The target is a DUF501 domain-containing protein from Oceanospirillaceae.

Target sequence: MSSPDLLTDSDIQFIEQALGRVPRGIISVSSRSPEGQPTALKMHCVVGEAPFPTHFWLCHPLLIEKINFLESQRLVKPLELLIEETPALAKAFLEDQKRYQAIRNACLTDLDKAYLLKLGILEQYLEKRGIGGIEDFSKIRCLHMQIAHLISDDNVIGQWLQDHFNILDFSEDLNEFRQRIKRDKLIENAL

Starting minibinder: DEEEDEEIRRKMANLFTIHPFDAEYILEIGIKNLKWFKDYLAKNPEYASEEDIQELIDYVLRKR

Predicted structure:
Amino acid sequence: MSSPDLLTDSDIQFIEQALGRVPRGIISVSSRSPEGQPTALKMHCVVGEAPFPTHFWLCHPLLIEKINFLESQRLVKPLELLIEETPALAKAFLEDQKRYQAIRNACLTDLDKAYLLKLGILEQYLEKRGIGGIEDFSKIRCLHMQIAHLISDDNVIGQWLQDHFNILDFSEDLNEFRQRIKRDKLIENAL
Amino acid sequence: DEEEDEEIRRKMANLFTIHPFDAEYILEIGIKNLKWFKDYLAKNPEYASEEDIQELIDYVLRKR
């Protein structure tokens, strides 16, 4: 997003309904659906004297539920194995992890850095925590984080999910999505 | 136990309106720095009852 996307009252109401509450530390809406609804949030690094390594938060209920369904079908572990077995994909995912860190770390102020240094966690925050705060950059942790990164910046795992499952089709509801995935055996065929 | 860890992480995330993975990170810091964790909880009293705050402190104490 080339300019700040200010939170409107409508955005806040949407986010609260979608997540059950408004998250602390929102910088901006980092992505929107074709109808203008928030789909991802960009988050401050340090809020209320606590560090937040999760920089992009998925916030659209349709996307969240589609991803919940894919995780319920045990997709994460086979996908992590595919990454491990596919050097080009593993390299691209590592680049995603480093770019995620660069974007997040660029949001740290000098005061934030001094604070994290005083806590003894600055190096860990800057260098050891990737997408979703993960320590092992070869792992996914959850698919929600990969989609949130995709729609806010770019992410090869998020793109793989979109290519195989067309998650970002907001005209397809959750039941239609579930039925299509099962009917066409898309998980089996993708792996 | 992993079920307790997940339950506490989600509880903290819900109470303090933060991501569950950030709650996990904050709990990790709290295990290593209890004074900081208590200060953090005290600065955000409107999100959690005294009972909930004590439960989080007790969890961190058990993990130390």

All structures and binding changes described here are computational predictions, not experimental observations.

The T17E/W36N variant's predicted grip on the target is looser than the starting design's. Binder position 17 lies in a loop, where glutamate keeps threonine's contact with target R21 and its backbone hydrogen bond to target R24. The clearer loss is in the binder's third helix. W36 rests against target A50 and L119 and hydrogen-bonds to target Y115, whereas the small, polar asparagine reaches only L119. Binder I26 also loses target F52. Reduced hydrophobic coverage is a plausible cause, though the two edits are not separated. The starting design stays the best design so far.

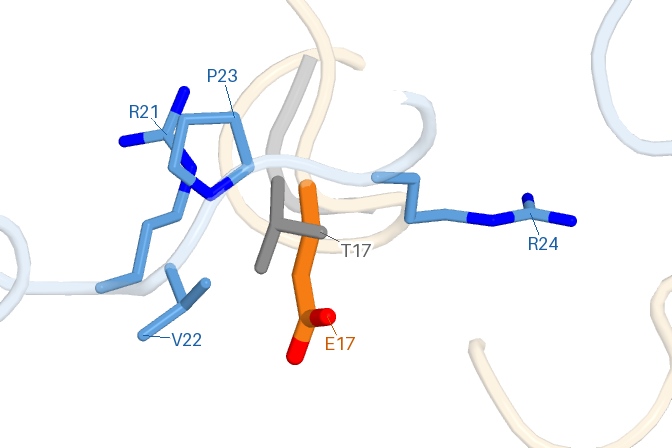
T17E beside target R21, V22, P23 and R24, with the old side chain in gray, the new one in orange and target residues in blue. Only one of the repeated predictions is pictured each time, with dashes for its possible hydrogen bonds; the description keeps to bonds found in a majority of the models.

Variant E24T/I26Y brings a large predicted loss of affinity and is dropped. The complex cannot be modelled reliably, so only the old contacts offer clues. Both positions are in the binder's second helix, where E24 forms a salt bridge with target R141 and I26 fits against target A50 and F52. Threonine has no charge to offer the arginine, and tyrosine may be too bulky for the isoleucine's place.

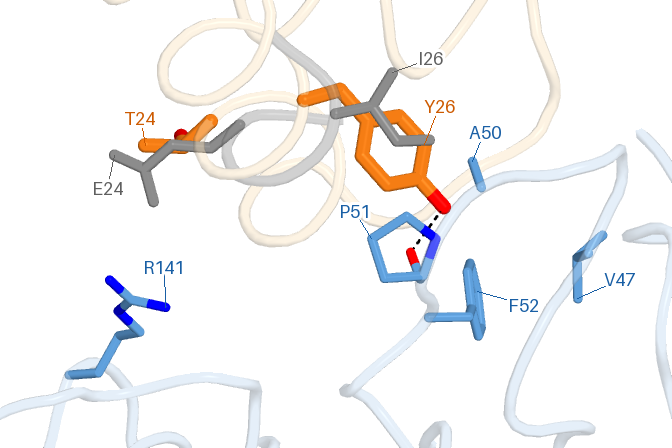
I26Y and E24T with target V47, A50, P51, F52 and R141.

Predicted binding after F16M/N33S is about unchanged. Binder position 16, in the first helix, only grazes target R24 as either phenylalanine or methionine. In a binder loop, N33 brushes target L119, and serine makes no lasting contact. Elsewhere, binder N44 gains contact with target G48, including a hydrogen bond to its backbone, while binder K43 no longer lies against target E49. Both edited positions seem peripheral, and neither edit is kept.

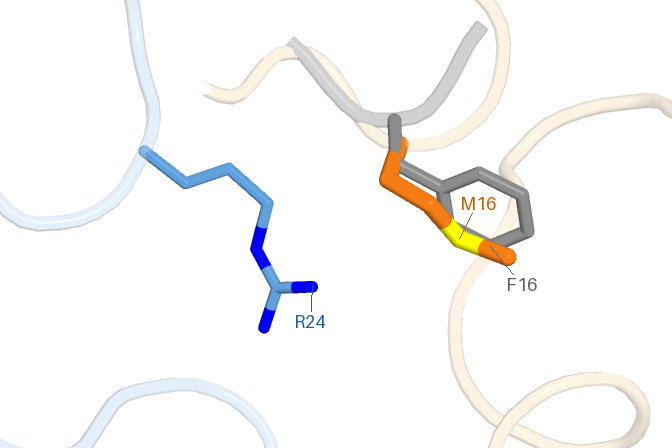
F16M beside target R24.

In the modelled complex, F21D/Y25L is an affinity-reducing change. It removes two aromatic rings from the binder's second helix. F21 nestles among target T54, G132, R141, C142 and M145. Aspartate gains a salt bridge to R141 and touches target G133, but gives up the rest. Leucine at 25 keeps the tyrosine's contacts with target P51, P53 and R129, yet loses target Q124 and the hydrogen bond to it. Nearby contacts shift too, with binder H19 and I26 losing target W57 and F52, respectively. The added charge pairing apparently cannot repay the lost packing, and the variant is set aside.

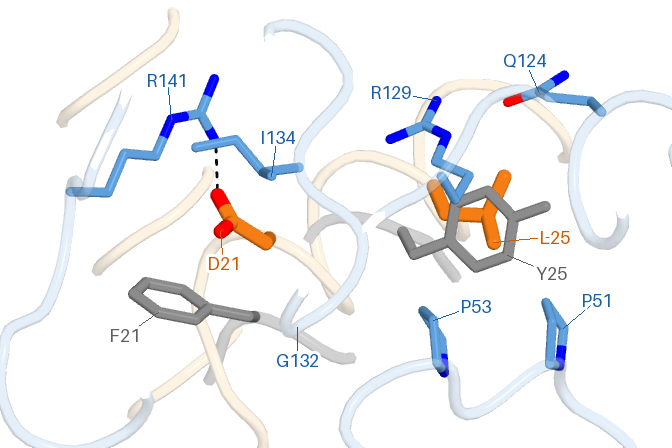
Y25L and F21D with target P51, P53, Q124, R129, G132, I134 and R141.

For this binder, N14Q/F16V is predicted to be roughly binding-neutral. In the first helix, N14 has only a glancing contact with target R21, and glutamine makes no persistent one. Valine at 16 skims target R24 much as phenylalanine does. With little contact to lose, these positions appear to tolerate the edits, and the starting design remains the best design so far.

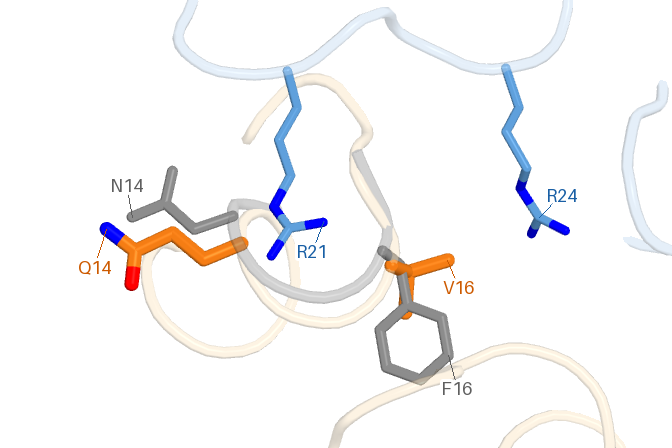
N14Q and F16V with target R21 and R24.

The F21T/D22N/Y47F variant is expected to hold the target more loosely. Threonine at binder position 21 hydrogen-bonds to target T54 and the backbone of G132 and still touches M145, but loses the ring's contacts with R141 and C142. Next door, asparagine preserves D22's hydrogen bonds to the side chain and backbone of target T54, though it fits less closely against that residue. In a later binder loop, the residue at 47 moves from target R24 to R21. No single edit can be blamed, but polar contacts at 21 again seem a poor exchange for a ring. These edits are discarded.

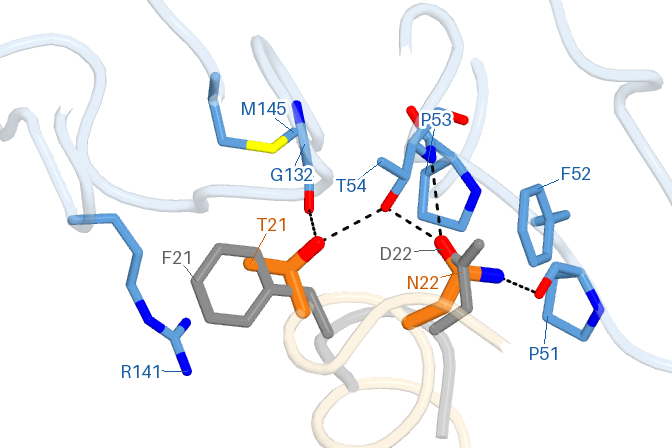
F21T and D22N with target P51, F52, P53, T54, G132, R141 and M145.

Variant A13G/F16L comes out near parity in predicted affinity. Glycine removes binder A13's faint contact with target R21, and leucine at 16 stays at the fringe of target R24. A backbone hydrogen bond from binder I18 to target R21 disappears, while one from binder N44 to target G48 appears. Three nonpolar replacements at 16 have now made little difference, suggesting that the target asks little of this side chain. The edits are not kept.

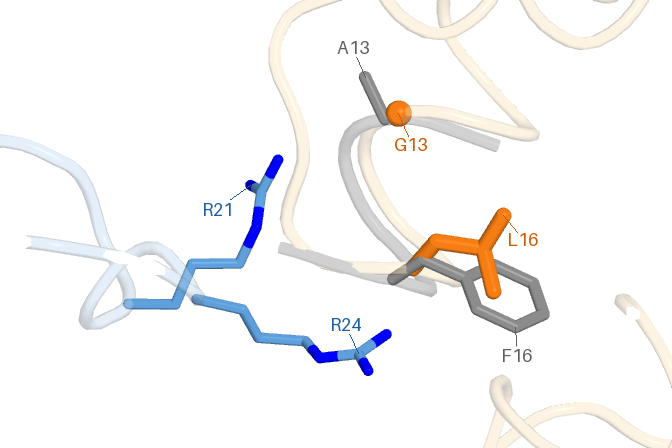
A13G and F16L with target R21 and R24.

Binding after F21D/Y25D is predicted to be greatly reduced, and no trustworthy bound structure emerges. The comparison with F21D/Y25L is useful, because the two differ only at binder position 25 and the leucine version fares less badly. Leucine can still cover target P51 and P53, as tyrosine does. A short, charged aspartate is costly to strip of water and probably unsuited to those nonpolar rings, even with target R129 nearby. This variant is also dropped.

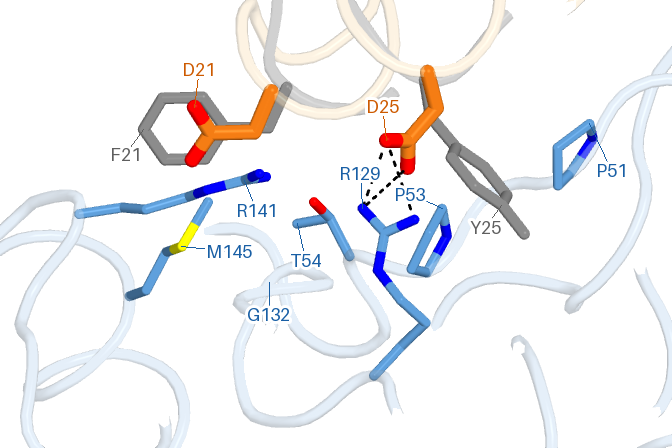
F21D and Y25D with target P51, P53, T54, R129, G132, R141 and M145.

For the binder in complex with the target, E28D/I29E/N33M is computed to be strongly affinity-reducing, with no dependable placement of the binder. In the starting design's second helix, E28 forms a salt bridge with target R129, and I29 sits against target P51 and I121. The shorter aspartate may struggle to reach the arginine, while glutamate at 29 brings charge to a hydrophobic patch. Position 33 tolerated serine earlier and seems a less likely cause, though methionine is not tested alone. The starting design stands.

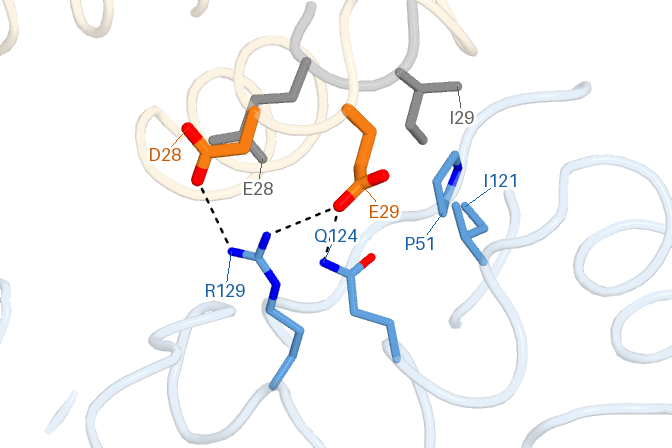
I29E and E28D with target P51, I121, Q124 and R129.

For this binder, I18D/D22L is predicted to hinder binding severely. The bound arrangement is again too uncertain to read. Originally, binder I18 leans from its loop onto target F52, and binder D22 hydrogen-bonds to target T54. The edits reverse that chemistry, placing a charge beside an aromatic ring and a hydrocarbon where hydrogen bonds are made. Either mismatch could account for the result, and neither edit goes forward.

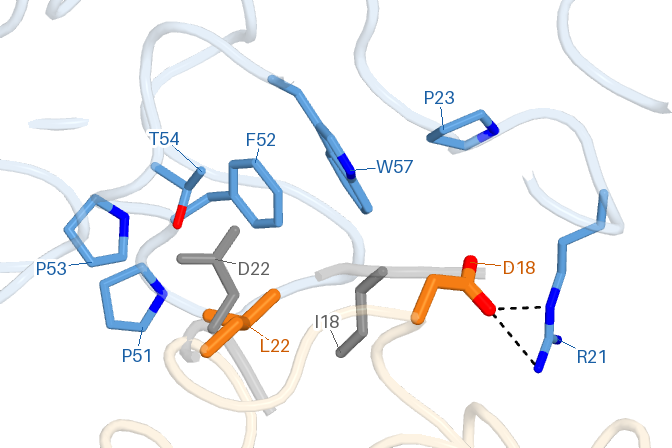
I18D and D22L with target R21, P23, P51, F52, P53, T54 and W57.

The F16Y/T17G variant's modelled grip on the target is tighter than before. Tyrosine at binder position 16 still only grazes target R24. Glycine at 17 lies lightly against target R21, P23 and R24, in place of threonine's firmer contacts. Binder N44 gains a hydrogen bond to the backbone of target G48, but it does so in the neutral variants too, so the contacts do not explain the gain. Glycine allows backbone angles that threonine disfavors and might let the loop settle more comfortably. Both edits are carried forward in what is now the best design so far.

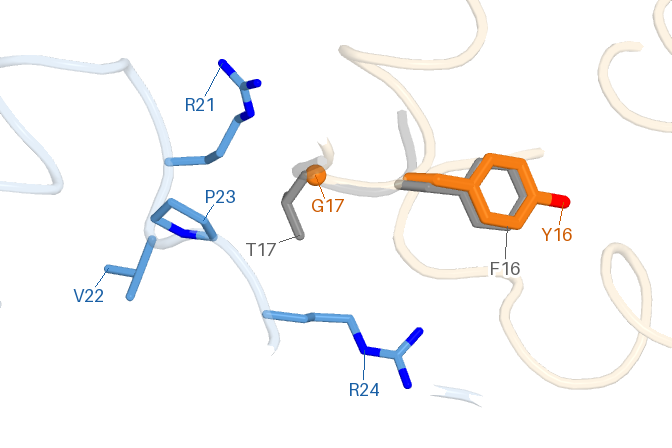
T17G and F16Y with target R21, V22, P23 and R24.

Variant M12F/N14R/I31V, built on that design, gives a predicted affinity gain. Binder positions 12 and 31, in the first and second helices, have no sustained contact with the target before or after. At 14, a glancing contact with target R21 becomes a hydrogen bond made through the binder's backbone, while binder W36 loses one to the backbone of target E49. The new bond does not use arginine's charge, so any benefit may come from how the helix sits. Changes within the binder's own fold could also contribute. All three edits join the best design so far.

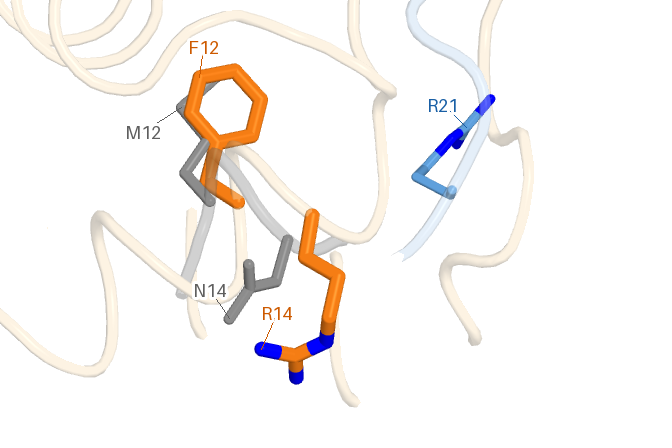
N14R and M12F with target R21.

Predicted binding after F21D/D22G is sharply reduced against this updated design. Aspartate at binder position 21 still touches target R141 and M145 but loses G132 and C142. Glycine at 22 gives up both hydrogen bonds to target T54 and the contact with F52, and only brushes P53 and T54. It may also destabilize the helix. Removing two neighboring anchors probably explains the size of the loss, and the edits are discarded.

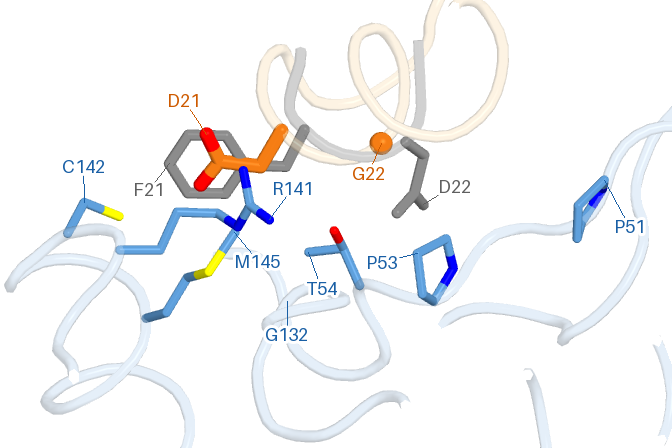
F21D and D22G with target P51, P53, T54, G132, R141, C142 and M145.

In the computed complex, R14Y/K35P is an affinity-enhancing change. Tyrosine at binder position 14 keeps the backbone hydrogen bond to target R21 and now also rests against that residue. An aromatic ring is a natural partner for arginine, and the edit removes a positive charge from its vicinity. Position 35, in the binder's third helix, stays clear of the target as lysine or proline, so any effect there is probably indirect. Binder N44 also settles against target R24, although binder D39 comes near the like-charged target E49. The pair is kept, giving a new best design so far.

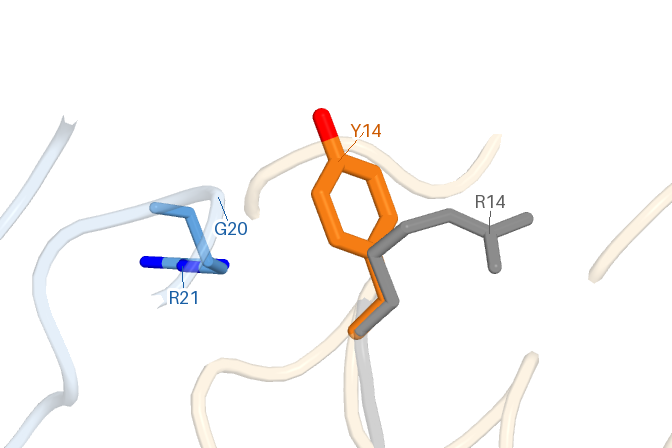
R14Y with target G20 and R21.

For this binder, Y14W/W36R/Y40M is expected to hinder binding. Tryptophan at 14 makes the same contacts with target R21 as tyrosine, so the visible losses lie mainly in the binder's third helix. Arginine at 36 keeps target L119, but loses A50 and brings its positive charge up against target K118. Methionine at 40 only skims target G48 and E49, where tyrosine covers G48 and A50. Binder I26 loses target F52, as it does in the variant containing W36N. Uncovering A50 and adding repulsion are the likely costs, and the edits are not kept.

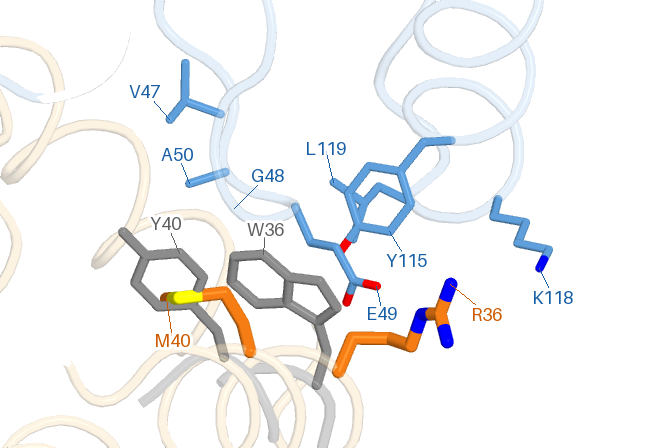
W36R and Y40M with target V47, G48, E49, A50, Y115, K118 and L119.

The best design overall is therefore the R14Y/K35P variant, which differs from the start by M12F/N14Y/F16Y/T17G/I31V/K35P. It is predicted to bind far better than the starting design, and its interface is modelled with confidence.

Final sequence: DEEEDEEIRRKFAYLYGIHPFDAEYILEIGVKNLPWFKDYLAKNPEYASEEDIQELIDYVLRKR

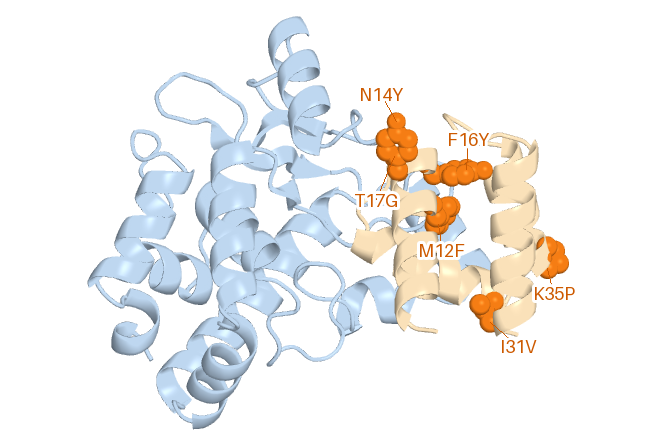
The whole final complex, with the target in pale blue, the binder in pale orange and side chains that differ from the start as orange spheres.

The predictions favor a binder that preserves the second helix and the loop leading into it, although paired and triple edits leave each residue's share uncertain. Binder position 21 suits a hydrophobic ring against target G132, R141, C142 and M145, with binder H19 beside target W57 and M145. Position 22 suits an aspartate that hydrogen-bonds to target T54, and position 25 a tyrosine that covers target P51 and P53 while bonding to Q124. Isoleucines at 18, 26 and 29 cover the target's A50, P51 and F52 stretch, and glutamates at 24 and 28 pair with target R141 and R129. From the third helix, aromatic side chains at 36 and 40 cover target A50, with W36 also reaching L119.

The predicted gains come from variants that edit the margins, including those that bring glycine to binder position 17, where the final model shows a backbone hydrogen bond to target R24, and tyrosine to position 14 against target R21. Position 16 appears permissive. The predictions argue against charged or small polar residues at the hydrophobic anchors, against removing the hydrogen-bonding side chain at 22, and against placing a positive charge beside target K118.